Designing a minibinder for a DsrE/DsrF family protein

The target is an intracellular sulfur oxidation protein of the DsrE/DsrF family from Halioglobus pacificus, or possibly one domain of it.

Target sequence: MNVHAQDPFRFLFVVALWLLAAASHAQTEGYVADIQLQSTEEFAQLLSRADALVQSGEVPLDGQPRVTFVMHGPGVRSLLRPAYLENKSVVDLAARLSALGVIEIRACETWMGGNAIDPSELQPFVGTVASGRIEVERLVSERGYVKF

Starting binder: SEEEMKREFIRYVRENGLDMPPDDAYDLFYEAYEDAVEAAREETGSEDLLYGFDFFLVAKHLRKILEKAGFTAREIYLFVTFPIEFMSNQVEEQ

Folding the sequences together gives this model.
Amino acid sequence: MNVHAQDPFRFLFVVALWLLAAASHAQTEGYVADIQLQSTEEFAQLLSRADALVQSGEVPLDGQPRVTFVMHGPGVRSLLRPAYLENKSVVDLAARLSALGVIEIRACETWMGGNAIDPSELQPFVGTVASGRIEVERLVSERGYVKF
Amino acid sequence: SEEEMKREFIRYVRENGLDMPPDDAYDLFYEAYEDAVEAAREETGSEDLLYGFDFFLVAKHLRKILEKAGFTAREIYLFVTFPIEFMSNQVEEQ
Repeated sequence: MNVHAQDPFRFLFVVALWLLAAASHAQTEGYVADIQLQSTEEFAQLLSRADALVQSGEVPLDGQPRVTFVMHGPGVRSLLRPAYLENKSVVDLAARLSALGVIEIRACETWMGGNAIDPSELQPFVGTVASGRIEVERLVSERGYVKF
Repeated sequence: SEEEMKREFIRYVRENGLDMPPDDAYDLFYEAYEDAVEAAREETGSEDLLYGFDFFLVAKHLRKILEKAGFTAREIYLFVTFPIEFMSNQVEEQ
């Protein structure tokens, strides 16, 4: 702000520019989808929501993931390679959004270990984290993510 | 086959809308697609990549190639989406 501006129109113009800049930067750092007890259908609906945001232009295709899916429950099974044929539509959508760089998917190693799931059987676009609960907390508290 | 892929691609582009002639879009898509398949084969060391469930790897390389070439967000979205859908339909036929 120019402290020496005595023209009220110049002051209003500077304030308006600040407000416009603030509004254009008032976006969340990202979203986290905390997938615990959600059914495969509920998981697919969240993926479809992310796809719609990309198509509307609300989520840019700039290589920075904007929705992180943290999988620490039975929904992980839909992303195992042997389960592909039963889960084609959800896996294909997840693969596409991951390839586009819109989403990332992280499966909880602790949950998988407790449920005898071998991480090597995950689809190639699925990463892992040691604890799904801790990763959700990290994204929200450290990265400013908002629940999706 | 390539003839089937071209026919389906052109139908897909017409249904979804793109600011270029569909035949021109296909030529650009296919050139990038071929490069993406080769990159995916090199990543895995397998020549049989296009069959089975490794559609993600091809799509990933395709996105990177299109970004580097300066394609628009709409073009990238459509060009990456199409081959996943096309290849997935081939799995159903088996």

All structures and binding changes described here are computed predictions, not measurements.

Do the binder edits Phe53Gln, Phe56Tyr and Arg63Lys hurt predicted binding? No, they help, and this variant becomes the incumbent, the best design so far. In a binder loop, Phe53 only grazed the target, whereas Gln53 packs against target Arg81 and Pro124 and forms a backbone hydrogen bond with Gln123. On helix 3, Tyr56 keeps the old ring's seat on target Ala95, Ser98, Ala99, Pro124 and Phe125. Lys63 still touches target Leu100 but gives up a hydrogen bond to Ala99. Better loop anchoring may explain the gain, though no edit is tested alone.

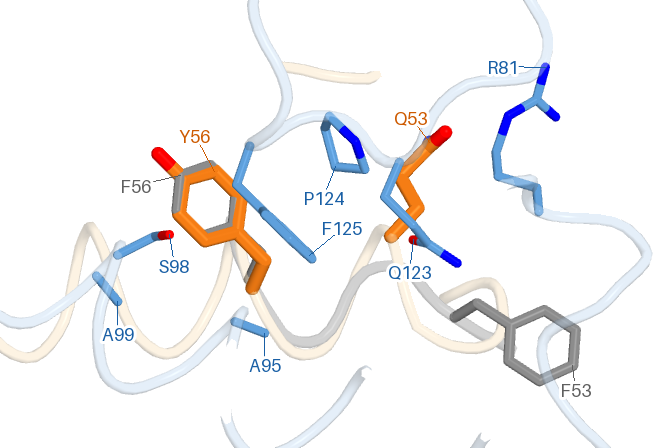
Phe56Tyr and Phe53Gln near target Arg81, Ala99, Gln123 and Phe125, with old side chains gray, new ones orange and target residues blue. In every panel, a dashed line is a polar contact in that particular model; the text follows the consensus of the predictions, so the two can differ.

Do Gln53Leu, Lys60Gly, Ala73Phe and Glu93Gln weaken predicted binding? Yes, greatly, so the incumbent stands. Leu53 has no lasting target contact. On helix 4, Phe73 presses against target Val54, Val59 and Pro60, where alanine merely brushed Leu61. The binder shifts, and its Tyr77 loses a hydrogen bond to target Arg96. The bulky ring may displace the helix, but the detached loop is also a suspect.

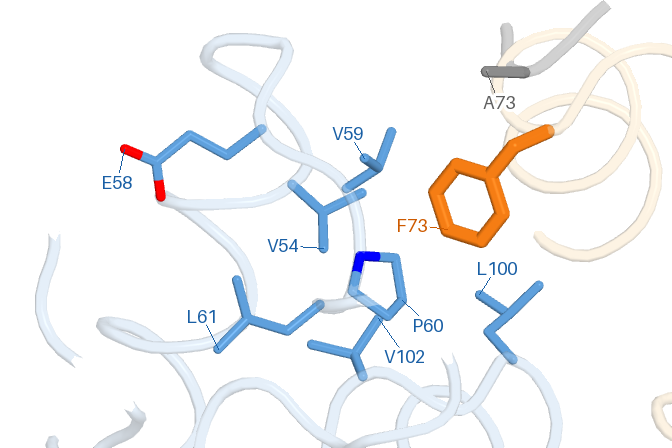
Ala73Phe beside target Val54, Val59, Pro60 and Leu61.

How should the variant with Tyr56His, Ala59Leu, Ile84Phe and Glu93Lys rank against the incumbent in predicted binding? Far below it. The smaller, more polar His56 gives up target Ser98 and Pro124. Leu59 reaches target Arg96, and Phe84 keeps isoleucine's partners, but hydrogen bonds from binder Tyr77 to target Arg96 and from binder Ser88 to target Asp92 disappear. Poorer coverage at 56 and added bulk nearby could both contribute.

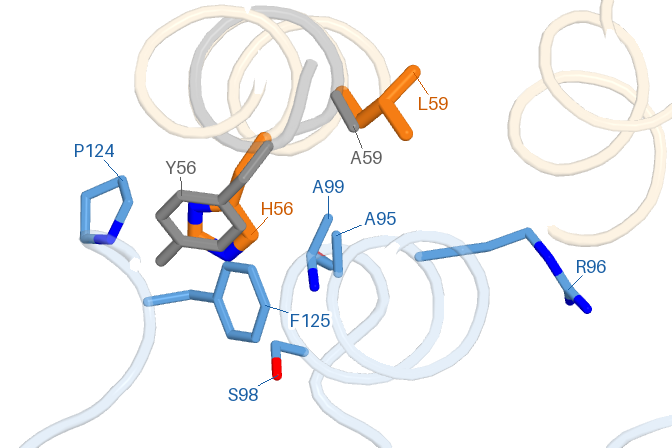
Tyr56His and Ala59Leu near target Ala95, Arg96, Ala99 and Phe125.

Say whether Gln53Phe, Glu67Lys, Arg74Lys and Phe82Trp raise predicted binding. They don't; they lower it sharply. Phenylalanine cannot hydrogen bond through its side chain, and at 53 it only skims target Tyr84 and Gln123, losing glutamine's packing and backbone bond. Position 67 stays peripheral, while 74 and 82 make no steady contact. The loop edit is the most visible cause, although the buried or outward-facing changes could affect the fold.

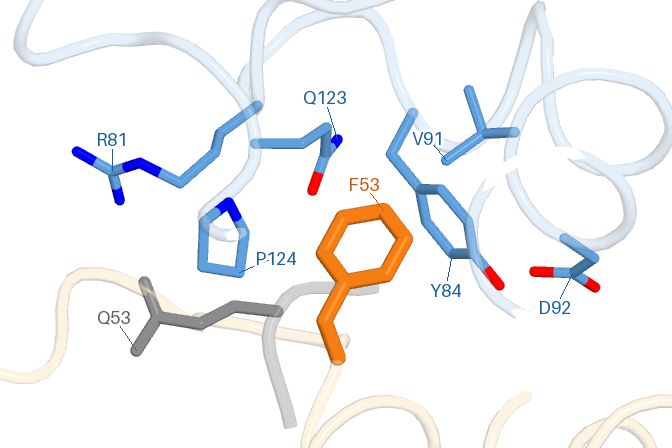
Gln53Phe near target Arg81, Tyr84, Gln123 and Pro124.

For Ala73Val, Val91Ala and Glu93Asp, indicate the direction of any change in predicted binding. Downward: binding is expected to deteriorate. Val73 sits more firmly on target Leu61 than alanine did, and binder Asp54 gains a salt bridge to target Arg81. However, Ala91 loses valine's light touch on target Leu85 and Lys88, and binder Gln53 leaves target Pro124. These mixed changes give no clear explanation.

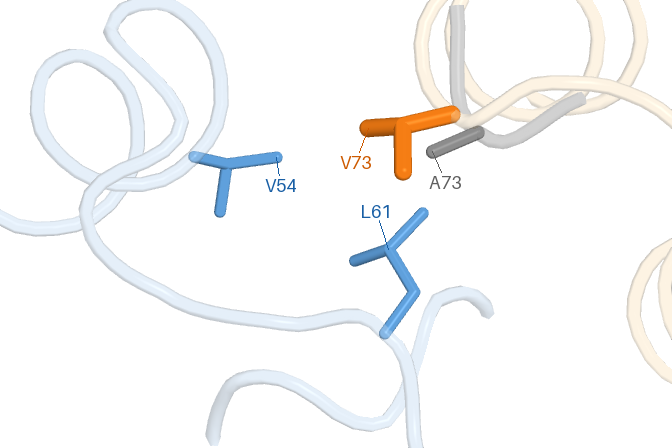
Ala73Val beside target Val54 and Leu61.

Suppose Tyr12Phe, Phe55Tyr, Ala73Asp and Pro83Leu were present. Would this be a poorer predicted binder? No, a better one, and it becomes the incumbent with all these edits carried forward. On helix 3, Tyr55 keeps its contact with target Tyr84, adds Ala95 and hydrogen bonds to Asp92, which phenylalanine's ring could not do. Asp73 packs on target Leu61 and bonds to its backbone. Binder Gln53 now bonds to target Gln123 and the Arg81 backbone. Positions 12 and 83 stay off the interface, though removing a proline may steady helix 4. The new polar contacts plausibly help, but credit cannot be divided.

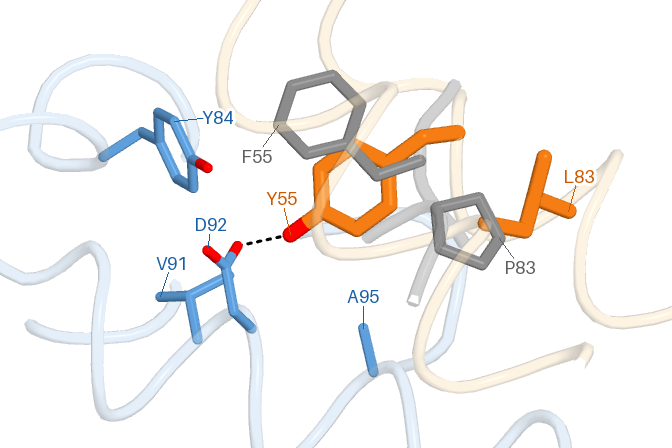
Phe55Tyr and Pro83Leu, with target Tyr84, Val91, Asp92 and Ala95.

Do Ala59Leu, Tyr77Arg and Val80Leu hurt predicted binding? Yes, badly. From helix 4, Tyr77 hydrogen bonds to target Asp51, Gln55 and Arg96 while packing against Val54, Gln55 and Leu100. Arg77 retains only Val54. Leu59 gains packing on target Ala99, and Leu80 stays on Leu100. The likeliest reading is that a flexible, charged chain cannot replace a ring that both fills this site and bonds to its rim.

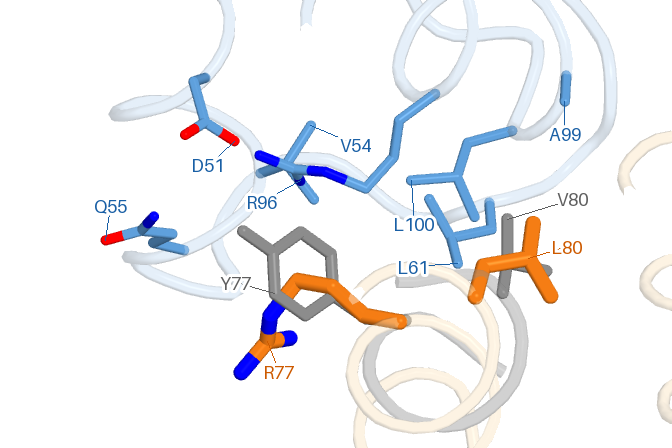
Tyr77Arg and Val80Leu near target Asp51, Val54, Gln55, Arg96 and Leu100.

Do Glu67Lys, Ser88Gly and Asn89Asp weaken predicted binding? No, it looks unaffected, and the incumbent stays. Late in helix 4, Gly88 loses serine's hydrogen bonds to target Lys88 and Asp92, while Asp89 turns a hydrogen bond with that lysine into a salt bridge. Lys67 has no steady contact. Gains may offset losses, or this end of the helix may simply be forgiving.

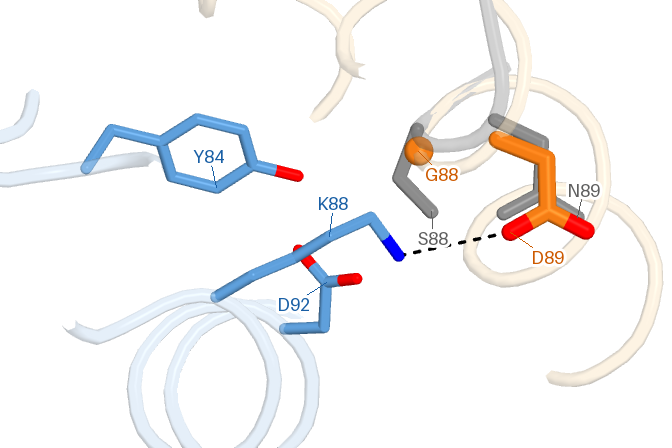
Ser88Gly and Asn89Asp beside target Tyr84, Lys88 and Asp92.

Where should the variant with Asp23Glu, Glu67Lys and Asn89Asp rank in predicted binding? Level with the incumbent, which is kept. Position 23 is away from the interface. Lys67 bonds to the backbone of target Leu61, which glutamate only grazed, and Asp89 again pairs with target Lys88. Even with binder Ser88 intact, these additions bring no gain, perhaps because water competes well for polar groups at the edge.

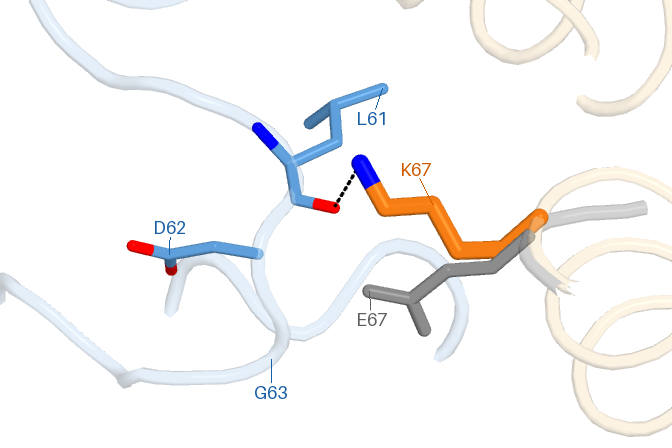
Glu67Lys near target Leu61, Asp62 and Gly63.

Say whether Tyr55Met, Lys63Arg, Ile76Met and Thr81Phe raise predicted binding. They don't; it is flat, and none is retained. Arg63 matches lysine's contacts with target Leu61, Ala99 and Leu100. Met76 still packs on target Leu61, and Phe81 on Arg96. Met55 keeps target Tyr84 but loses Ala95 and Asp92, and binder Gln53 sheds hydrogen bonds while binder Ser88 gains some. The bond from binder Tyr55 to target Asp92 thus appears dispensable in this combination.

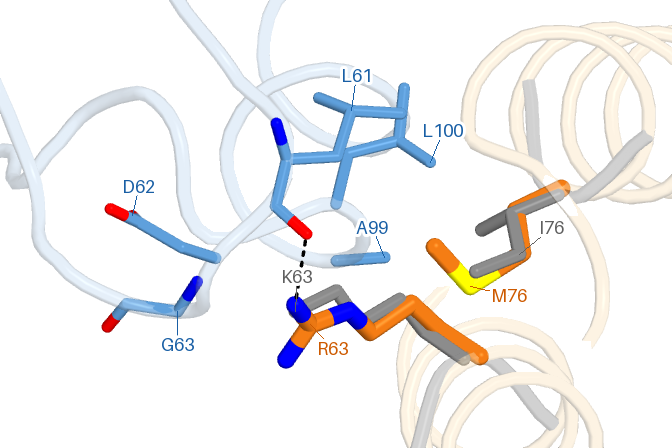
Lys63Arg and Ile76Met near target Leu61, Ala99 and Leu100.

Which way does predicted binding move with Asp54Lys, Lys63Leu and Tyr77His? Steeply downward. The shorter His77 only packs on target Gln55, with none of tyrosine's hydrogen bonds. Leu63 keeps target Leu100, but its side chain cannot bond to the Leu61 backbone. Lys54 makes no steady contact, and neighboring Gln53 lets go of target Arg81. Together with the arginine variant, this suggests that tyrosine matters at 77, although neither replacement comes alone.

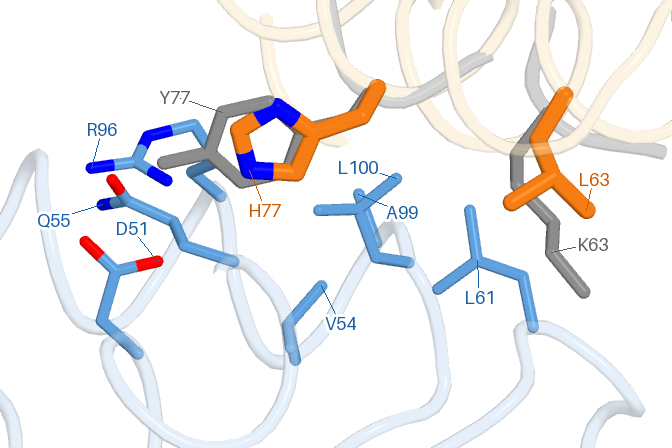
Tyr77His and Lys63Leu near target Gln55, Leu61, Arg96 and Leu100.

Suppose Tyr56Arg, Lys60Arg, Ile76Leu and Glu92Thr were present. Would this be a poorer predicted binder? Yes, a poorer one. Arg56 bonds to target Gln123 but leaves Ser98, Ala99 and Pro124, and brings its positive charge close to target Arg81. Positions 60 and 76 keep their contacts, and 92 loses only a faint one. As with histidine, this largely nonpolar patch seems better served by a broad aromatic ring, and repulsion may add to the cost.

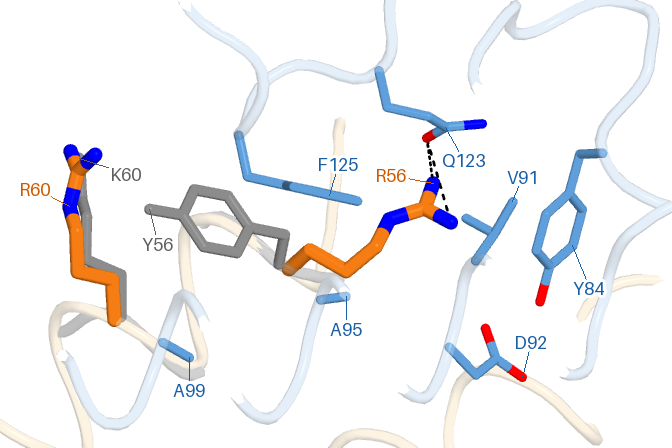
Tyr56Arg and Lys60Arg near target Ala95, Ala99, Gln123 and Phe125.

Do Asp54Glu, Lys60Arg and Asn89Asp hurt predicted binding? No, it is essentially unchanged, and the incumbent remains. Glu54 loses a slight touch on target Pro124, while Arg60 settles against Ala99. Asp89 now only brushes target Lys88, so the salt bridge seen earlier is not dependable. These marginal positions appear to tolerate similarly shaped side chains.

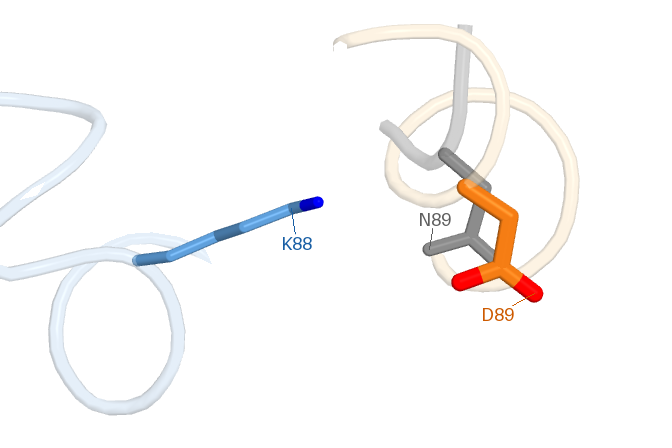
Asn89Asp beside target Lys88.

Do Lys60Leu, Ile76Ser, Asn89Asp and Val91Thr weaken predicted binding? Yes, they do. Ile76 packed against target Leu61, which the small, polar serine scarcely reaches. Leu60 stays marginal, Thr91 keeps valine's contact with target Tyr84, and Asp89 has been tolerated before. Lost hydrophobic packing at 76 is a reasonable suspect, though binder Gln53 also loses its bond to target Gln123.

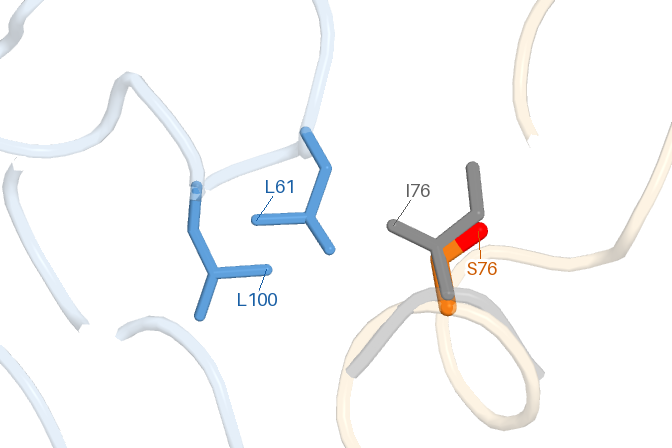
Ile76Ser beside target Leu61 and Leu100.

How should the variant with Gln53Ile, Ile76Ala, Ile84Glu and Ser88Ile rank in predicted binding? Below the incumbent. Ile53 loses glutamine's hydrogen bonds and packing, and Ala76 no longer reaches target Leu61. Glu84 trades packing on target Ala95 and Arg96 for a salt bridge to Arg96, but lies close to the like-charged Asp92. Ile88 replaces serine's bonds with packing on that aspartate. Any of these could contribute, and the changes at 53 and 76 echo earlier losses.

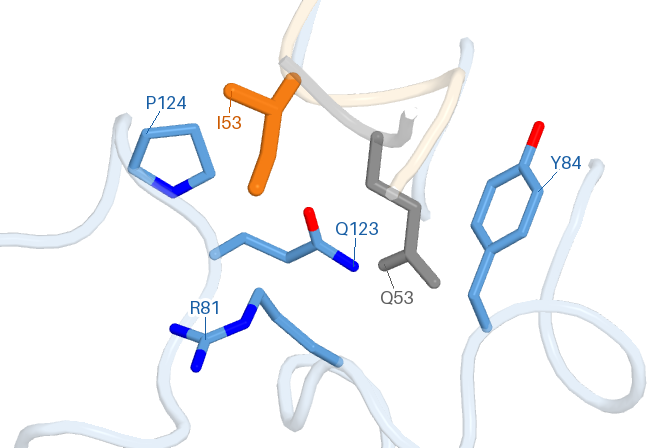
Gln53Ile near target Arg81, Tyr84, Gln123 and Pro124.

The best design overall comes from round 6. It carries Tyr12Phe, Phe53Gln, Phe55Tyr, Phe56Tyr, Arg63Lys, Ala73Asp and Pro83Leu, has a confidently modelled interface and is predicted to bind better than the start.

Final binder: SEEEMKREFIRFVRENGLDMPPDDAYDLFYEAYEDAVEAAREETGSEDLLYGQDYYLVAKHLKKILEKAGFTDREIYLFVTFLIEFMSNQVEEQ

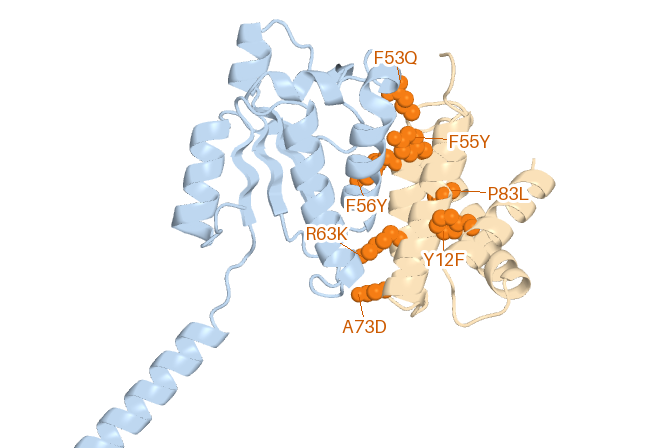
The final complex, with the target pale blue, the binder pale orange and side chains that differ from the start as orange spheres.

The predictions favor a binder that lays helices 3 and 4 over the target's Ala95, Arg96, Ala99 and Leu100. They favor Tyr77 bonding to target Asp51, Gln55 and Arg96, a broad aromatic ring at 56 against target Ala99, Pro124 and Phe125, and Gln53 reaching target Arg81 and Gln123. Around target Leu61, they favor Asp73, lysine or arginine at 63, and a sizable hydrophobic residue such as isoleucine or methionine at 76. Binder Val80 and Ile84 supply further packing, while Tyr55 and Ser88 add bonds to target Asp92 that seem replaceable.

Since edits always come in groups, the warnings are inferences. The predictions disfavor hydrophobic residues at 53 or 73, histidine or arginine at 56 or 77, leucine at 59 and small side chains at 76, and they show no reward for an extra salt bridge at the edge of the interface.